Engineer: The target is heme-binding protein 2-like from Aspidochirotida: MGRQTAKMYDDDDLKGYGIFTVKHVFRGKECPRYTELNGHVKDLTNVTVRRVEAGVYATRTSTKCNLTDALIDSYLPLHYYFYGQEVRMNRTIPIMLFTTKMPAEHRCDYTHQLQFYLPLVNHTNYPDPTEESRVQVTAKQEECFVVYHWIGKITTQATYNNYFNLKTNLTDSDSFNLAYNENKFAHARYDPSCRPGARHEIWIPLDSCPGAAESSSSD

The starting minibinder, 69 residues long, is: RFKKLKEYGIPESKFERAKKVRNKGMRVILAGEAKFTEEEQEFIDYLKKKFGVKTFEELFEKLPDAIDR

The two are predicted to dock like this:
Amino acid sequence: MGRQTAKMYDDDDLKGYGIFTVKHVFRGKECPRYTELNGHVKDLTNVTVRRVEAGVYATRTSTKCNLTDALIDSYLPLHYYFYGQEVRMNRTIPIMLFTTKMPAEHRCDYTHQLQFYLPLVNHTNYPDPTEESRVQVTAKQEECFVVYHWIGKITTQATYNNYFNLKTNLTDSDSFNLAYNENKFAHARYDPSCRPGARHEIWIPLDSCPGAAESSSSD
Amino acid sequence: RFKKLKEYGIPESKFERAKKVRNKGMRVILAGEAKFTEEEQEFIDYLKKKFGVKTFEELFEKLPDAIDR
């Protein structure tokens, strides 16, 4: 269901997902801003292409090899970075765990980086993280992703299945022809995983953003 | 440390139990793993009353700060 239907317009459009417009609030929390480019995935259910605006992110790369352990390892340091003693920043959603396949000689088959988006008001004046936290704050350029979403409970380990299924569906799609990073994806979490109505996403980085003029309808 | 636990009226004898609930709660909330035992759920219900919240998710939004700050 990648169409602009009722799911795109909650009881509060300021909280909606990015379907045709920049979305920046969902469930009362700020989100990264993006636009959607759905022409490339017309034949895929719950799949969209997003152009995410440049923004500032706090990240932490875990030393754990296991996806679940890495998520837990990095969560509190990032949480406390936002809730510092002198400066407090509003938490945003989704929290995103990026997983990257590593070369064969690497200690772990995958490395995992947890990412929190900084609220827009903090993009020009944010605290320095402590060295002990191993949190890094990074300004990221505009980046495009193909994104699959689903609703419902899931374990973090099971997100690998959704990632591999998405890749298979992209390969089989008649509409999708964009190059993407074969070695990296993110699991985005909007809600507690124990919640039956929890929203989850898989984001796969595209090699480049497709052109904004998918249609010349000047419409 | 434990400042908001004290502010919510939780005695020091329960601080380590609250920390254990926070730690296991991360696997439940974040990773969708693990389940609370009946004993843990009873303690969670006690904490929910002390924090004035209705759900564990609401409790989990406040509990880490209450333990570590």

Where do they meet?

Analyst: Binder helices 2 and 4 face a helical stretch of the target bearing Thr68, Ile72, Tyr75, Leu76, His79 and Tyr80, plus target segments around Thr156 and from Arg189 to Arg195. All structures and binding effects here are computed predictions, not experimental measurements.

Engineer: Does V28A+A31G+E33D make a stronger or weaker binder than the start?

Analyst: A weaker one, as predicted. Binder Asp33, a carbon shorter than glutamate, loses the hydrogen bond to target Thr68 and the packing on Thr68 and Thr155. Binder Gly31 drops the backbone hydrogen bond to target Thr156, and Ala28 has no lasting contact. The start remains the current lead.

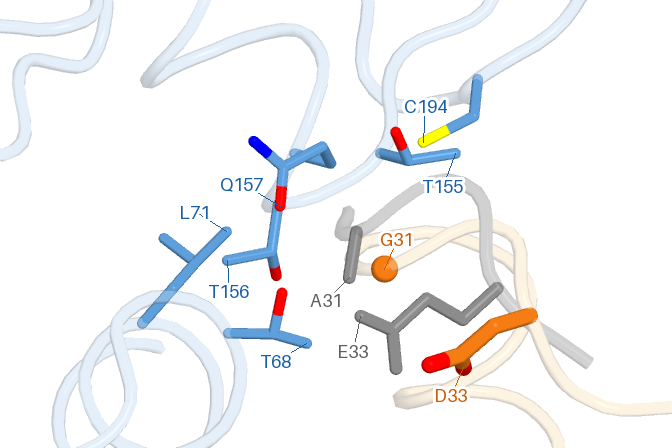
A31G and E33D near target Thr68, Thr155 and Thr156, with old side chains gray, new ones orange and target residues blue. Here and below, any dashes link polar atoms that lie close in one sampled model; only those that persist from model to model count as bonds in the text.

Engineer: Does V28H+G32S+D68L weaken the interaction?

Analyst: Yes, in the model. Binder His28 packs on target Cys194, and Ser32 hydrogen-bonds to the target backbone at Ser193 and Cys194. But binder Leu68 cannot keep aspartate's side-chain bond to target Tyr80, and Ala31's bond to target Thr156 disappears.

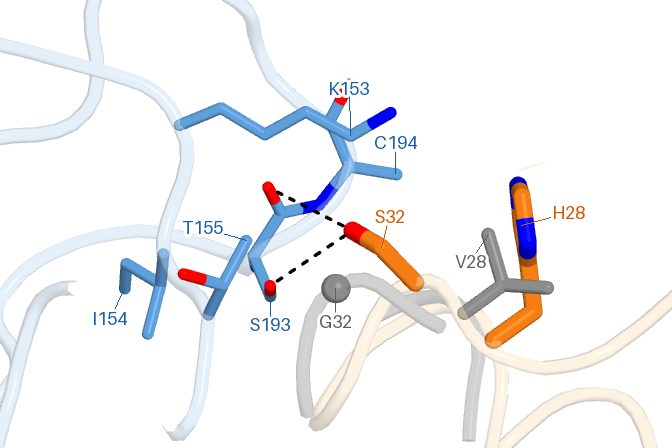
G32S and V28H beside target Ile154, Ser193 and Cys194.

Engineer: How does I29N+P64F fare against the current lead?

Analyst: It is predicted to fare worse. Binder Asn29 keeps isoleucine's contacts with target Pro192 and Ser193, though a polar amide probably suits a proline ring less. Binder Phe64 reaches target Tyr75 and His79 but loses the backbone bond to Tyr80.

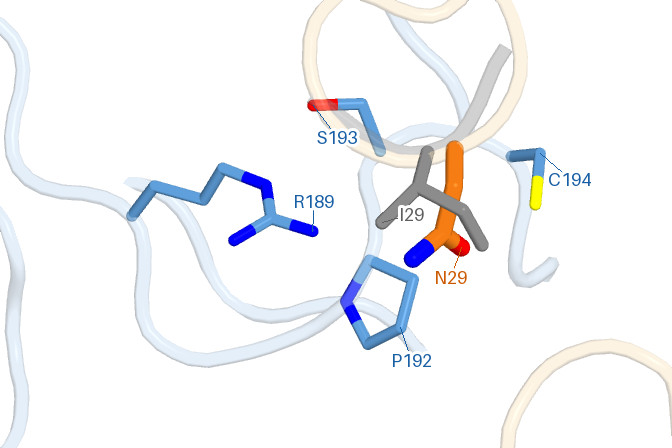
I29N next to target Pro192 and Ser193.

Engineer: Is R27D+E57L deleterious to binding?

Analyst: Yes, severely so in the prediction, which finds no reliable binding arrangement. Binder Arg27 pairs with target Asp69 in the lead, so an aspartate there may be repelled. Binder Leu57 also removes an acid near target Arg195, and the two effects cannot be separated.

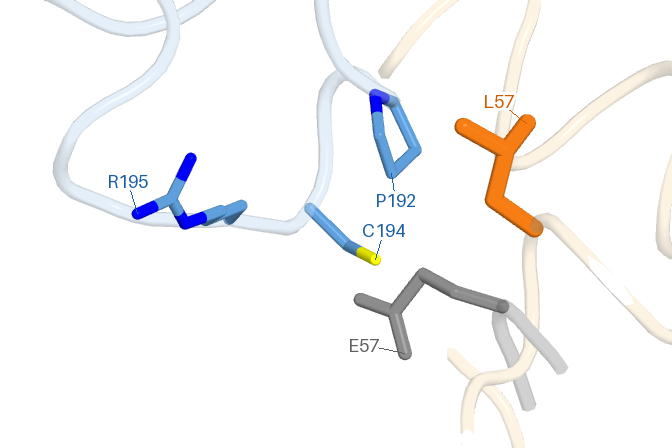
E57L near target Pro192, Cys194 and Arg195.

Engineer: Would you expect P64S+D65R to loosen the binder's hold?

Analyst: Yes, the computed hold loosens. Binder Ser64 loses proline's packing on target Leu76. Binder Arg65 trades a hydrogen bond with target His79 for one with Tyr83, but brings positive charge close to target Arg88, which may be costly.

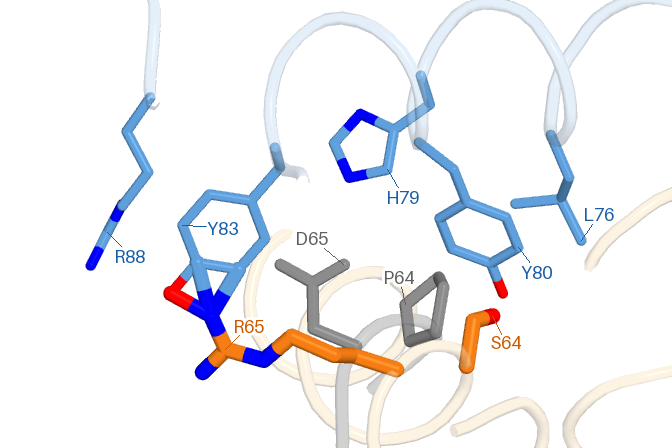
D65R and P64S with target Leu76, His79, Tyr83 and Arg88.

Engineer: Is L30D+A31V+E61D a stronger or weaker binder than the lead?

Analyst: A far weaker one by prediction, with no trustworthy placement on the target. Binder Leu30 normally rests against target Tyr75, and burying a charge there is a plausible cause. Branched valine may also crowd the binder's position 31, beside target Thr156.

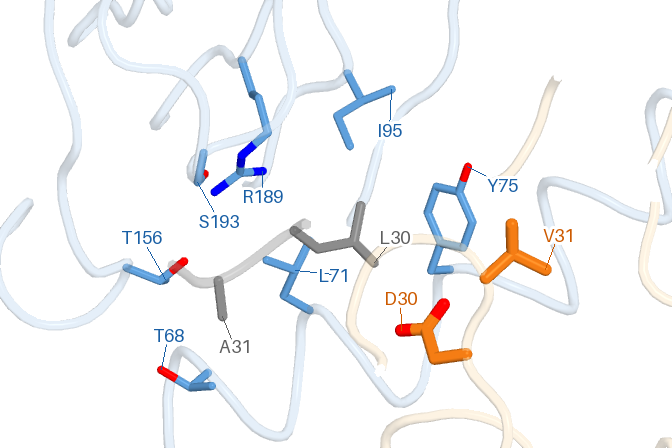
L30D and A31V overlaid on the earlier pose, near target Leu71, Tyr75 and Thr156.

Engineer: Does A31G+E61L weaken the interaction?

Analyst: Yes, the modelled interaction weakens. Binder Leu61 finds target His79, but the binder shifts, Gly31 loses the bond to target Thr156, and binder Glu33 leaves target Thr68. Glycine's flexibility may unsettle the end of helix 2.

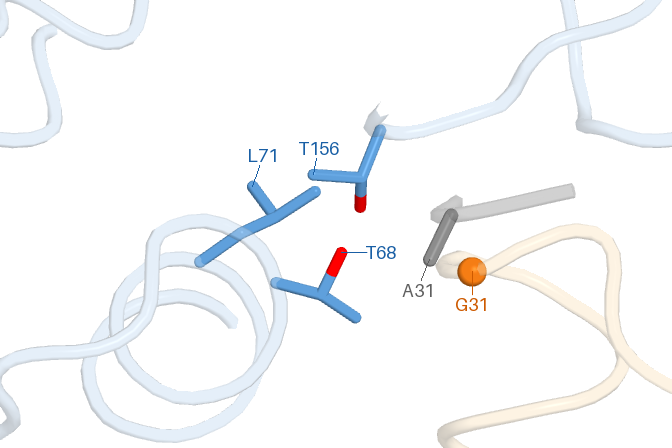
A31G beside target Thr68, Leu71 and Thr156.

Engineer: How does E33G+E61Y+R69F fare?

Analyst: Worse, according to the prediction. Binder Tyr61 gains packing on target Pro192, but Gly33 has no side chain to hold target Thr68 and Thr155. Binder Phe69 gives up arginine's bond to the backbone of target Tyr83, and Ala31 loses its bond to target Thr156.

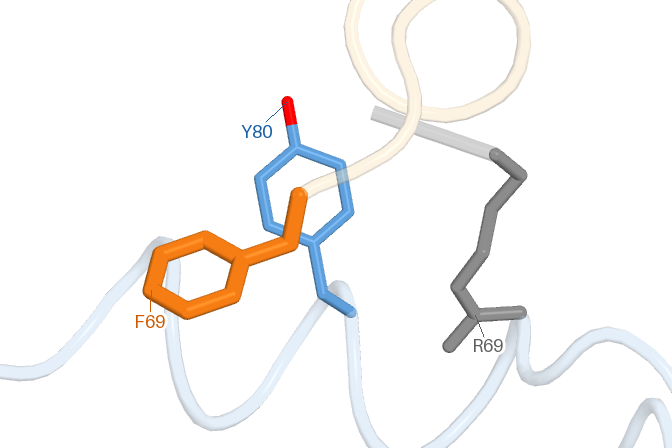
R69F near target Tyr80, with the old binder overlaid on the new pose.

Engineer: Is I29P+D65E deleterious?

Analyst: Yes, the predicted harm is large, and no convincing complex forms. Proline lacks an amide hydrogen and may distort binder helix 2 just where its backbone bonds to target Ser193. Lengthening binder Asp65 could also disturb its bond to target His79.

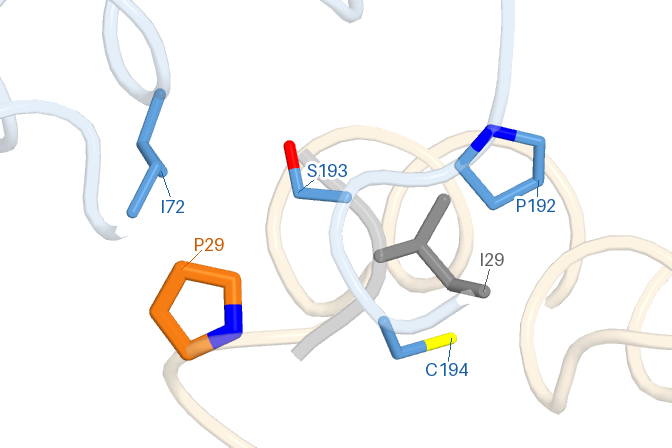
I29P overlaid on the earlier pose, by target Pro192 and Ser193.

Engineer: Would V28I+P64L loosen the hold?

Analyst: No, it is predicted to tighten it, and this becomes the current lead. Binder Ile28 packs on target Cys194, which valine only grazes. Binder Leu64 exchanges proline's contacts with target Leu76 and Tyr80 for Tyr75 and His79, while binder Ile67 takes up a backbone bond to Tyr80. Better nonpolar fit is a likely reason, though histidine at 28 and phenylalanine at 64 reach those same partners in losing steps.

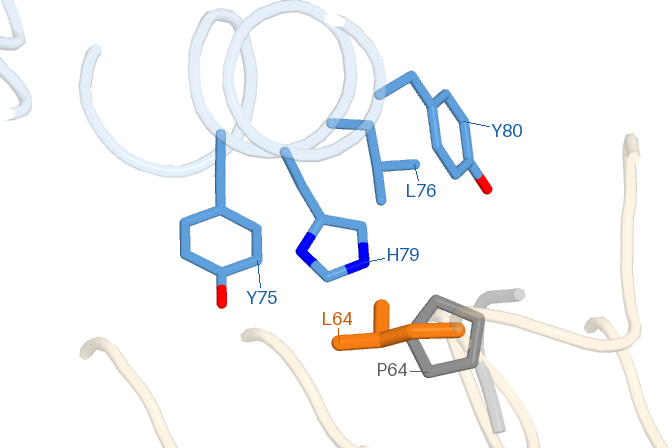
P64L among target Tyr75, Leu76, His79 and Tyr80.

Engineer: Does K19L+R27Y+D65N bind more strongly or more weakly than the lead?

Analyst: More strongly, as computed, so it is carried forward. Binder Tyr27 gives up the salt bridge to target Asp69 and lies against Thr68 as well as Ile72, suggesting that ring packing can replace the charge pair. Binder Asn65 keeps the packing on target Tyr83 and restores a hydrogen bond to His79. Binder position 19 makes no stable contact either way, and no single substitution can take the credit.

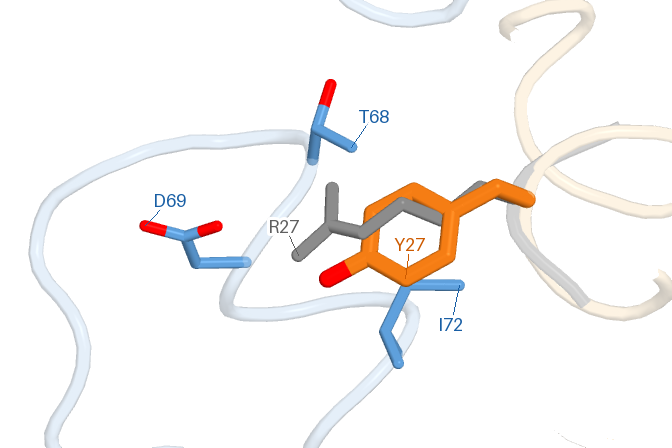
R27Y with target Thr68, Asp69 and Ile72.

Engineer: Does I29L+A31F+E33H weaken the interaction?

Analyst: Yes, greatly, in the model. Binder Leu29 preserves isoleucine's contacts. Binder Phe31 packs on target Thr68, Leu71 and Ile72 but loses the Thr156 bond, while binder His33 and Tyr27 both lose target Thr68. The bulky ring may be displacing its neighbors.

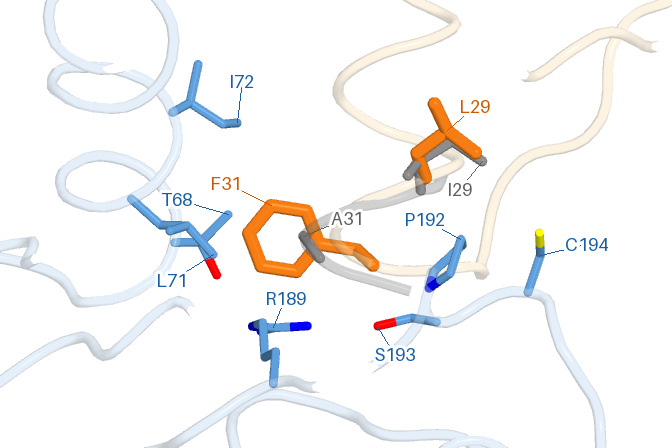
A31F and I29L near target Thr68, Leu71, Ile72 and Pro192.

Engineer: How does K4R+L30M fare?

Analyst: Far worse, by prediction. Binder Met30 keeps leucine's packing on target Leu71, Ile72 and Tyr75 and adds Arg189, but loses the backbone bond to Ser193. Binder Arg4 loses lysine's bond to target Tyr83. These modest changes hardly explain so large a drop.

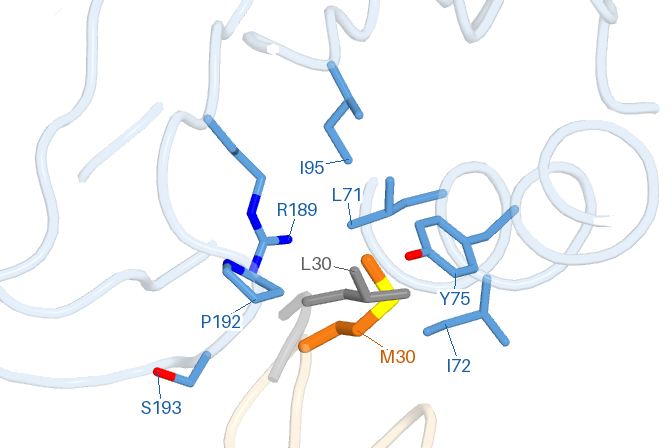
L30M among target Leu71, Ile72, Tyr75, Arg189 and Ser193.

Engineer: Is A66S+R69P deleterious?

Analyst: No, it is predicted to be advantageous and becomes the current lead. Binder Pro69 packs on target Tyr80 as arginine does, and position 66 stays out of steady contact. Binder Arg22 regains packing on target Leu76. Proline may stiffen the tail, but the contacts explain little.

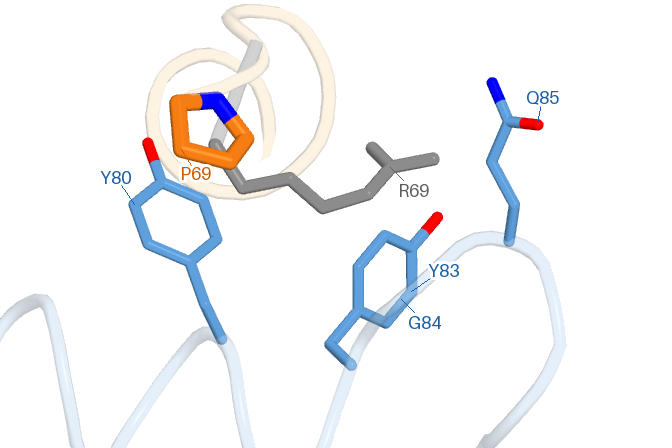
R69P beside target Tyr80 and Tyr83.

Engineer: Would I29R+E57Q loosen the hold?

Analyst: Yes, sharply, with no dependable pose predicted. In the lead, binder Ile29 and Glu57 both pack on target Pro192, and Glu57 forms a salt bridge with target Arg195. Glutamine cannot form that bridge, and binder Arg29 adds a positive charge that Arg195 may repel.

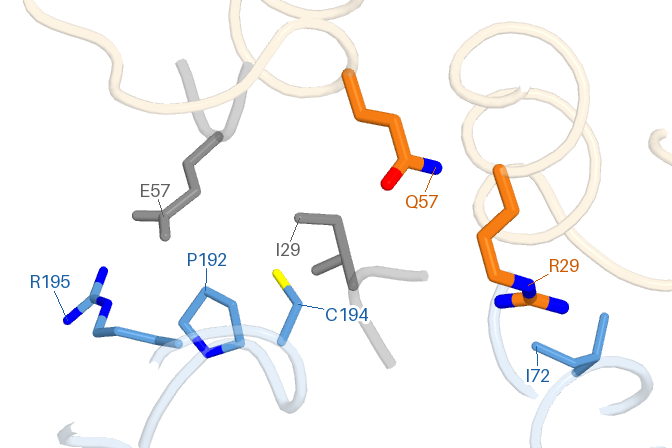
I29R and E57Q overlaid on the earlier pose, near target Pro192 and Arg195.

Engineer: Is L64T+N65F+P69F stronger or weaker than the lead?

Analyst: Much weaker, in the prediction. Binder Thr64 leaves target Tyr75 and His79 for Leu76 and Tyr80, and Phe65 cannot keep asparagine's bond to His79. Binder Phe69 adds target Gly84, but Arg22 loses target Leu76 and Tyr80. New hydrogen bonds elsewhere apparently do not compensate.

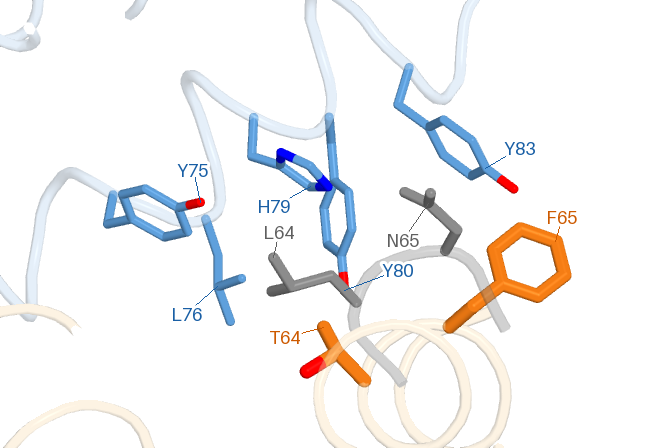
L64T and N65F with target Tyr75, His79, Tyr80 and Tyr83.

Engineer: Which design is best overall?

Analyst: The one carrying K19L+R27Y+V28I+P64L+D65N+A66S+R69P, with a confidently modelled interface and far better predicted binding than the start: RFKKLKEYGIPESKFERALKVRNKGMYIILAGEAKFTEEEQEFIDYLKKKFGVKTFEELFEKLLNSIDP

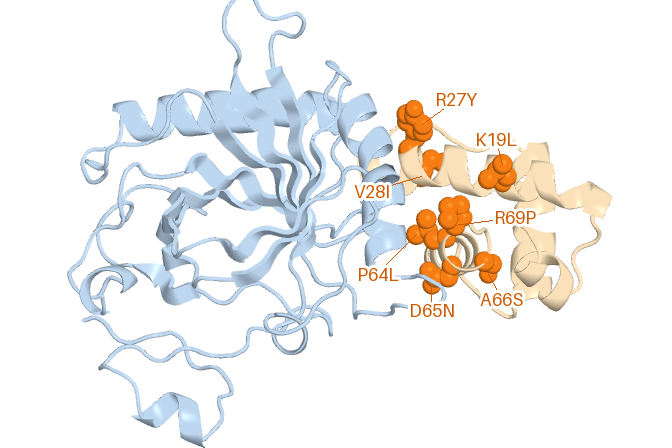
The final complex, with the target pale blue, the binder pale orange and changed side chains as orange spheres.

Engineer: What does this target want from a binder?

Analyst: Substitutions come in groups, so each preference is an inference. The predictions favor a largely nonpolar helix 2, with binder Met26, Tyr27 and Leu30 covering target Ile72 and its neighbors, and Ile28 and Ile29 on target Cys194 and Pro192. Binder Ile29, Leu30 and a small Ala31 supply backbone bonds to target Ser193, Arg189 and Thr156, while the long Glu33 reaches target Thr68.

On helix 4, they favor an acid at binder position 57 for target Arg195, leucine at 64 against target Tyr75 and His79, and a neutral hydrogen-bonding residue at 65. Binder Arg22, Ile67 and Pro69 hold target Tyr80.

They disfavor acids at binder positions 27 and 30, proline or arginine at 29, glycine or bulk at 31, shortening Glu33, and arginine at 65 near target Arg88.